The target was the UPF0033 domain-containing protein from Pyrodictium delaneyi.

Target sequence: MAQQGEVVDLRGKICPEPYVRAMKLLEQAPKGSVLRIVMDSWRRVIMLVSAVKALGMKVDVAKHDEKSFLITIEKSVEEKKEKS

Starting antibody Fv, with heavy (HC) and light (LC) chains each numbered sequentially: VH: QVQLTESGPGLVAPSQSLSITCTVSGFSLTDDHLHWVRQPPGKGLEWLVVIFDEGVTLYNSALKSRLSISKDNSKSQVFLKMNSLQTDDTAMYYCAREDTMEYWGQGTTLTVSS VL: DIELTQSPATLSVTPGDSVSLSCRASQSINRFLHWYQQKSHESPRLLIKYGNRLESGIPSRFSGSGSGTDFTLSINSVETEDFGMYFCQQNKRLKGTFGGGTKLEIK

Co-folded model of the target and the binder:
Amino acid sequence: MAQQGEVVDLRGKICPEPYVRAMKLLEQAPKGSVLRIVMDSWRRVIMLVSAVKALGMKVDVAKHDEKSFLITIEKSVEEKKEKS
Amino acid sequence: QVQLTESGPGLVAPSQSLSITCTVSGFSLTDDHLHWVRQPPGKGLEWLVVIFDEGVTLYNSALKSRLSISKDNSKSQVFLKMNSLQTDDTAMYYCAREDTMEYWGQGTTLTVSS
Amino acid sequence: DIELTQSPATLSVTPGDSVSLSCRASQSINRFLHWYQQKSHESPRLLIKYGNRLESGIPSRFSGSGSGTDFTLSINSVETEDFGMYFCQQNKRLKGTFGGGTKLEIK
């Protein structure tokens, strides 16, 4: 069971690309859990938020520090459809 | 030198639609985000919307159904559109740059009146 | 959405007095609280960012404190140029919101 509330830090140059990592983490997260991700690239934050919204999941973006963002995603138990 | 300048029609009749423009210089709209904030006469500041460099938008929930925002990066302009105007939409409208809103335009007055 | 409640609504003082203005958030915003001054017929001016960081060019008589939900703007020895409106604003959530403001006026 993935721990709820734990923050996954995807700042800096990491492999695979932070957006790809975040999407994989979301796929693997238990339904009904909360995923918290830190990113420092606004472009990647926007990509993630757009993808999560397209999946019909709740997403929140907040400042983590002056140069980074905390993205909180609720993986809904009823979000099983892929919408385009 | 960062500069923001708002422009709009000044006076609009109730129930009509409005477009006001923020023209920016000294930075690129592809690199930064921009907020709209309004202030009714004698009242406080009300945050309306932010548009991010890649076009993602976040709206004030109470006004979301009447607002839309767009931009033209090549003209360095951001457009705020508001539908179904009422007299209580009368306000000074400001655009502001960055998370801490260090740079503000001078504002443009919108009066909604018959 | 996060609500910011400023108090008092109006604060009447004599130049030379020291004052404190309050801003309270409906949920924790850590230190993502910023203070603005607005004089008549002017755009807002950033005074303090992140709770306690004085913006460049702002007189040292201004200071900020607090974190979480309770924040204070302090002005030591108010000067005549300080009269006007003061707003707090949060950007912990990217849907930024402002408090209702405090009017600082001459007694």

All structures and binding effects here were computed, and none was tested experimentally.

## Mutant 1

Predicted binding after LC Arg53→Leu + LC Leu94→Phe was much weaker than at the start. LC Arg53 had formed a salt bridge with target Glu66, and LC Leu94 had rested against target Trp42 and Val61. The mutant could not be placed reliably, so lost charge and added bulk were only suspects.

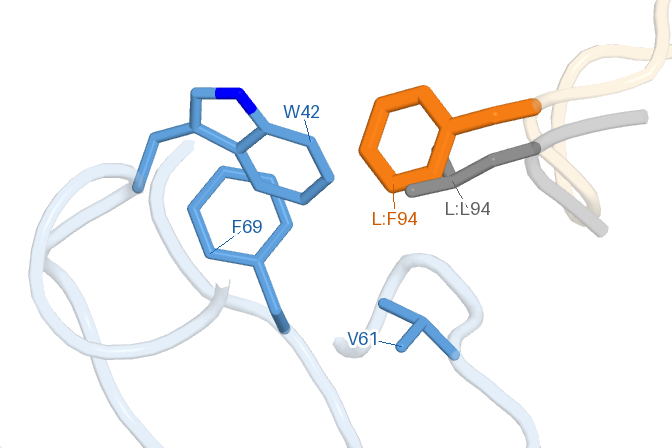
LC Leu94→Phe, with the old side chain gray, the new one orange, and target Trp42, Val61 and Phe69 blue. Each close-up shows one of several predicted models, with close polar atoms joined by dashes; the text follows the consensus of the predictions, so the two can differ.

## Mutant 2

The modeled effect of LC Arg31→Tyr + LC Lys92→Tyr was favorable, making this the running best. LC Tyr92 kept the backbone-to-backbone hydrogen bond with target Lys63 and the packing on Ala62, while trading another hydrogen bond for packing on Lys63. Its ring plausibly suited that lysine's hydrocarbon stem. LC position 31, previously unengaged, now grazed target His64 through Glu66. Elsewhere, LC Leu94 gained target Lys63 and Phe69, while HC Phe52 lost target Ile46.

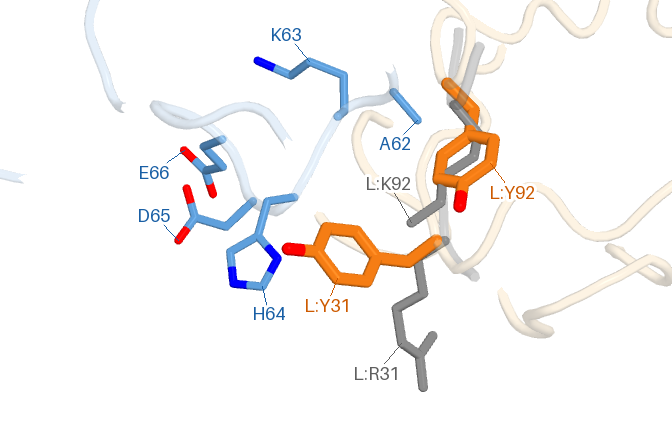
LC Arg31→Tyr + LC Lys92→Tyr beside target Ala62 through Glu66.

## Mutant 3

The HC Phe52→Glu + LC Phe32→Leu + LC Leu94→Val mutant was predicted to bind far less tightly than the running best. HC Phe52 and LC Leu94 had both leaned on target Trp42, and LC Phe32 on target Lys63 through Asp65. No dependable pose emerged, perhaps because so much nonpolar surface went at once.

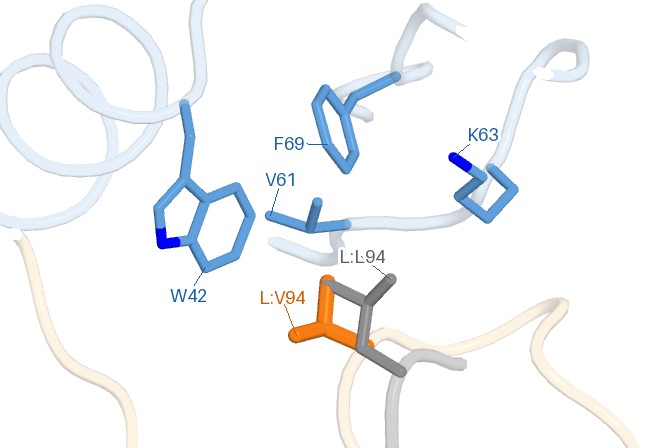
LC Leu94→Val with target Trp42, Val61, Lys63 and Phe69.

## Mutant 4

After HC Glu54→Gln + LC Tyr92→Leu, computed binding was weaker. HC Gln54 still lay against target Arg43 but lost the hydrogen bond to its backbone. LC Leu92 kept the backbone bond with target Lys63 but no longer packed against it. Either loss could have mattered.

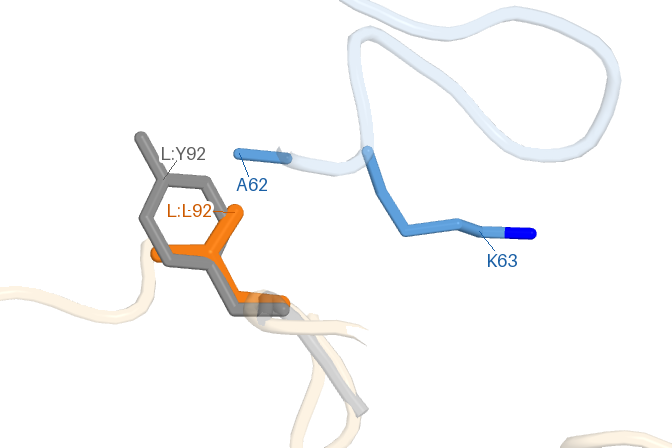
LC Tyr92→Leu beside target Ala62 and Lys63.

## Mutant 5

The predicted effect of LC Tyr31→Asn + LC Tyr92→Trp was severely detrimental. The tyrosines had lain along target Ala62 through Glu66, with LC Tyr92 making the closer contact. Tryptophan may have been too bulky there, but the modeled complex was too uncertain to tell.

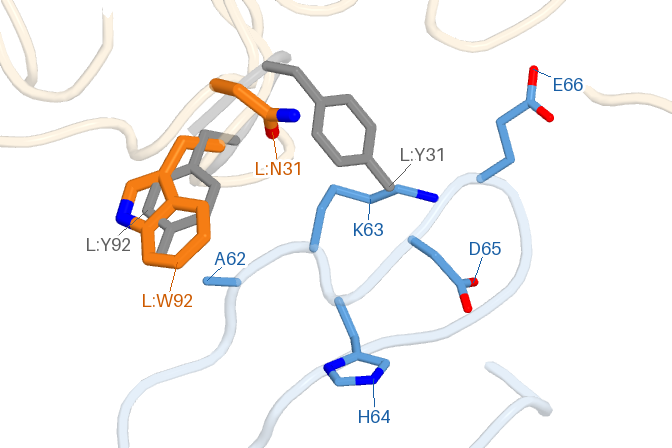
LC Tyr31→Asn + LC Tyr92→Trp with target Ala62 through Glu66.

## Mutant 6

With HC Leu34→Val + HC Glu54→Phe + LC Leu94→Phe, the antibody was expected to bind less tightly than the running best. HC Phe54 packed against target Arg43 without glutamate's hydrogen bond. LC Phe94 kept target Trp42, Val61 and Phe69 but lost Lys63. HC position 34 had no lasting contact either way, and no single edit could be blamed.

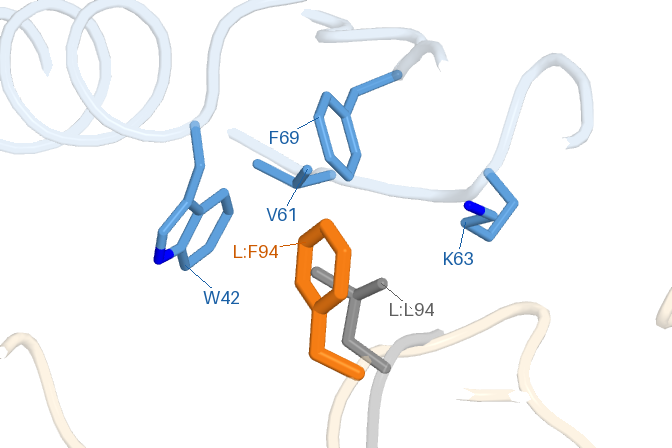
LC Leu94→Phe among target Trp42, Val61, Lys63 and Phe69.

## Mutant 7

Modeled binding after LC Arg53→Asp + LC Tyr92→Gly + LC Leu94→Ile was weaker. The antibody shifted, losing its salt bridges to target Glu66 and Asp60. LC Gly92 let go of target Ala62 and Lys63, and LC Ile94 only brushed target Trp42 and Ile46. Aspartate was probably a poor neighbor for the target's acidic Glu66.

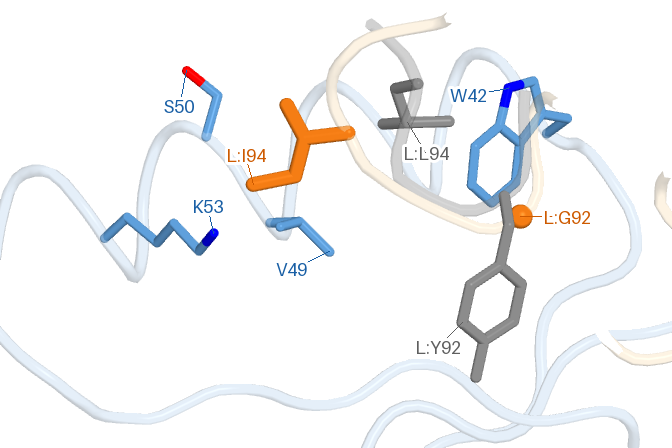
LC Tyr92→Gly + LC Leu94→Ile near target Trp42, Val49, Ser50 and Lys53, with the old binder overlaid on the new pose.

## Mutant 8

HC Glu54→Phe + LC Asn30→Arg had a favorable computed effect, and both edits were carried forward. HC Phe54 gave up the hydrogen bond to target Arg43 but spread across Trp42, Arg43 and Ile46, a helical patch apparently suited to a ring. LC Arg30 hydrogen-bonded to the backbone of target Lys63 and His64, where the shorter asparagine had made no stable contact. Meanwhile, LC Leu94 lost target Lys63 and Phe69.

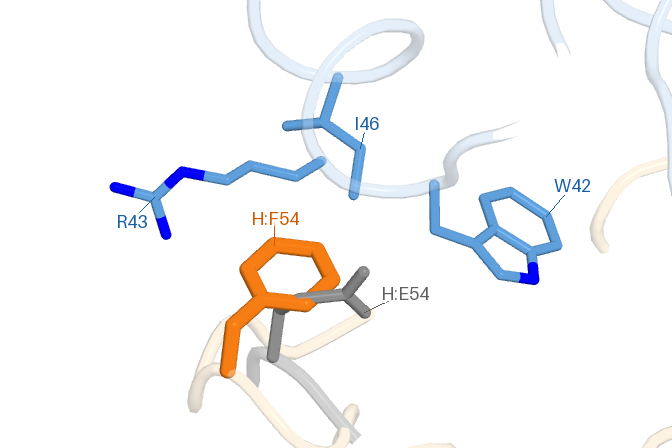
HC Glu54→Phe with target Trp42, Arg43 and Ile46.

## Mutant 9

The HC Leu58→Ile + LC Arg93→Lys mutant was predicted to bind more tightly and became the running best. HC position 58 gained a faint contact with target Ile46. LC Lys93 kept the salt bridge to target Asp60 and the packing on Ala62, but dropped a hydrogen bond to Val61's backbone. These changes did not clearly explain the gain.

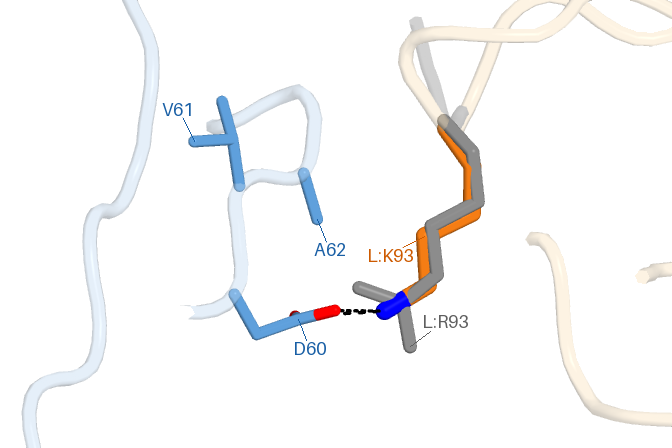
LC Arg93→Lys beside target Asp60, Val61 and Ala62.

## Mutant 10

After HC Phe54→Asp + LC Arg30→Thr + LC Lys93→His, predicted binding was much weaker. No trustworthy pose was found. The edits probably sacrificed the ring's packing on the target helix, arginine's reach to the target backbone and the charge pairing with target Asp60.

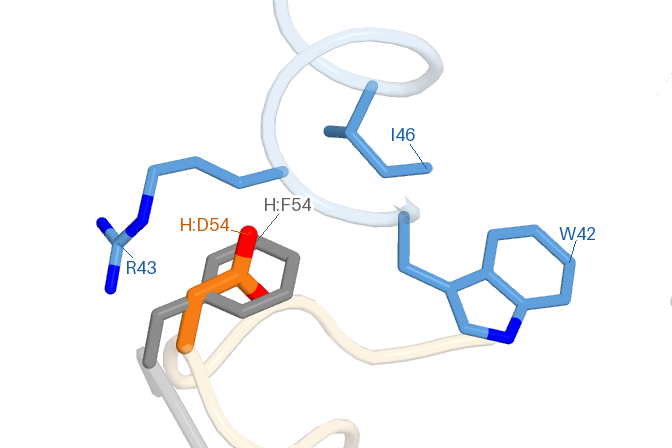
HC Phe54→Asp, overlaid on the earlier pose, with target Trp42, Arg43 and Ile46.

## Mutant 11

The modeled effect of HC Val56→Ala + LC Lys95→Pro + LC Gly96→Leu was strongly favorable, and all three edits were kept. HC Ala56 merely skimmed target Ile46, where valine had packed, and neither LC position held a steady target contact before or after. The contacts therefore offered no explanation. Adding proline and replacing glycine might have stiffened the third LC binding loop, but no edit was tried alone.

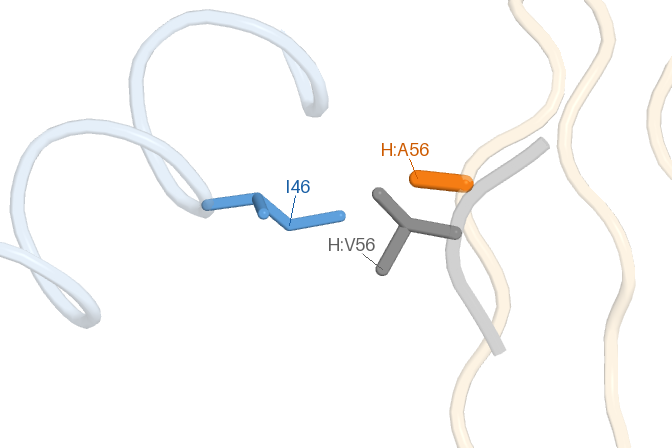
HC Val56→Ala beside target Ile46.

## Mutant 12

With HC Phe52→Glu + LC Lys93→Met, the antibody was expected to bind far less tightly than the running best. The pose moved: HC position 52 left target Trp42 and Ile46 for Arg43, and HC Phe54 lost the same nonpolar pair. Uncharged LC Met93 still touched target Ala62 but could not form the salt bridge to Asp60.

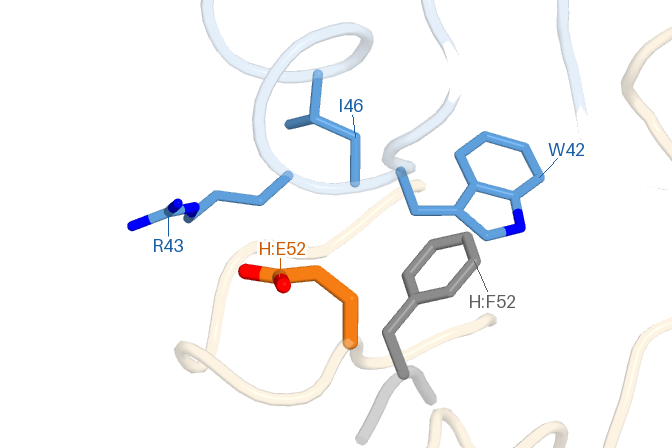
HC Phe52→Glu with target Trp42, Arg43 and Ile46.

## Mutant 13

Computed binding after LC Phe32→Arg + LC Tyr50→Phe was much weaker. LC Phe32 had covered target Lys63 and Asp65, and LC Tyr50 had rested on target Glu66. Without a reliable pose, it was unclear whether replacing a ring with a charge or removing a hydroxyl cost more.

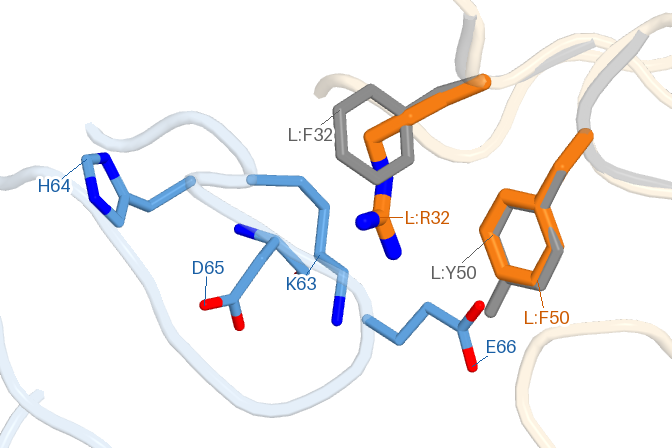
LC Phe32→Arg + LC Tyr50→Phe, overlaid on the earlier pose, with target Lys63 through Glu66.

## Mutant 14

HC Phe54→Glu + LC Lys93→Arg, both returns to starting residues, had a detrimental predicted effect. HC Glu54 hydrogen-bonded to target Ser41 and stayed against Arg43, but lost Trp42 and Ile46. LC Arg93 kept its salt bridge and regained the bond to target Val61's backbone. The added hydrogen bonds apparently did not repay the lost packing.

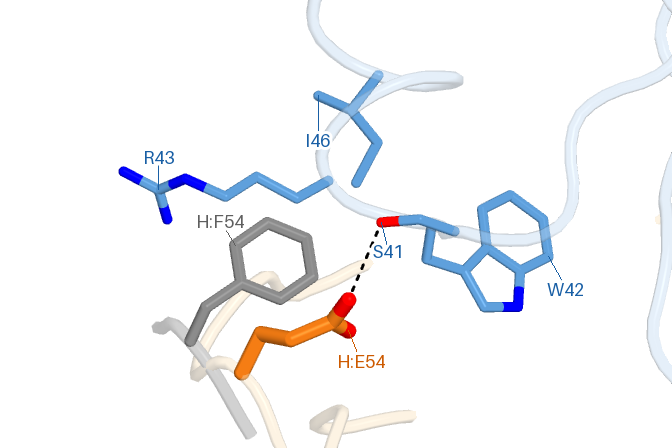
HC Phe54→Glu with target Ser41, Trp42, Arg43 and Ile46.

## Mutant 15

The HC Phe52→Asp + LC Tyr50→Asp mutant was predicted to bind far less tightly than the running best. HC Asp52 kept target Trp42 and bonded to Arg43's backbone, but lost Ile46. LC Asp50 lost target Glu66, possibly through charge repulsion. HC Phe54 also came off target Trp42 and Ile46, and LC Tyr92 stopped packing on target Lys63. New contacts from HC His33, Val50 and Ala56 evidently did not compensate.

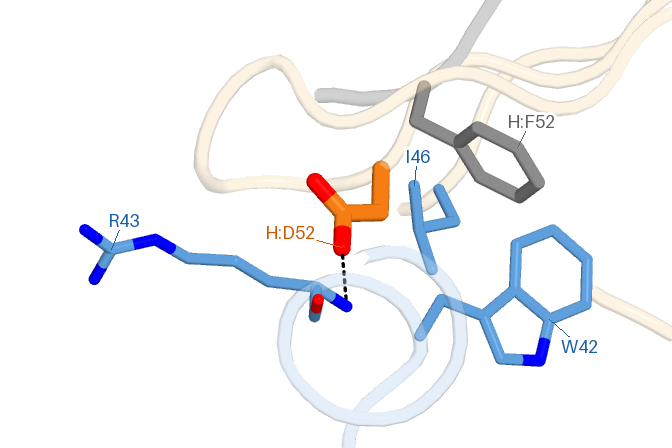
HC Phe52→Asp with target Trp42, Arg43 and Ile46.

## What the predictions favored

Mutant 11 was the best design overall, with predicted binding far stronger than at the start.

Its sequence: VH: QVQLTESGPGLVAPSQSLSITCTVSGFSLTDDHLHWVRQPPGKGLEWLVVIFDFGATIYNSALKSRLSISKDNSKSQVFLKMNSLQTDDTAMYYCAREDTMEYWGQGTTLTVSS VL: DIELTQSPATLSVTPGDSVSLSCRASQSIRYFLHWYQQKSHESPRLLIKYGNRLESGIPSRFSGSGSGTDFTLSINSVETEDFGMYFCQQNYKLPLTFGGGTKLEIK

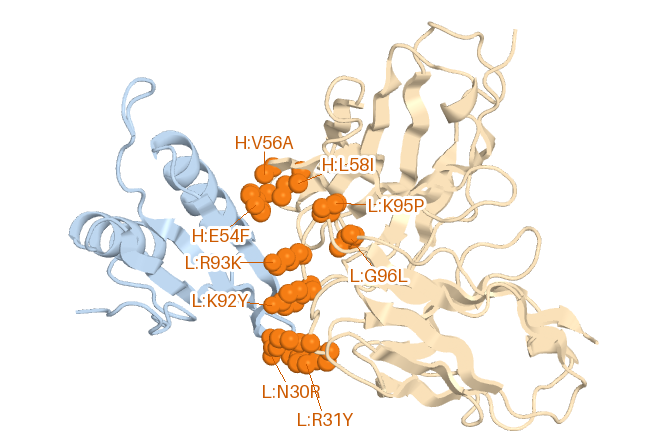
The final complex, with the target pale blue, the binder pale orange, and side chains changed from the start as orange spheres.

On the target helix bearing Trp42, Arg43 and Ile46, the predictions favored nonpolar cover: phenylalanines at HC 52 and 54, with leucine at LC 94. Along target Ala62 through Glu66, they favored aromatic LC Phe32, Tyr50 and Tyr92, with hydrogen bonds to the target backbone from LC Tyr92 and Arg30. Positive side chains at LC 53 and 93 paired with target Glu66 and Asp60, respectively. HC Ala56 with LC Pro95 and Leu96 was strongly favored as a set, despite little direct contact.

Because edits always came in groups, each preference remained an inference. The predictions argued against putting acids in place of the rings at HC 52, HC 54 or LC 50, removing either salt bridge's positive charge, or replacing LC Phe32, Tyr92 or Leu94 with the alternatives tried.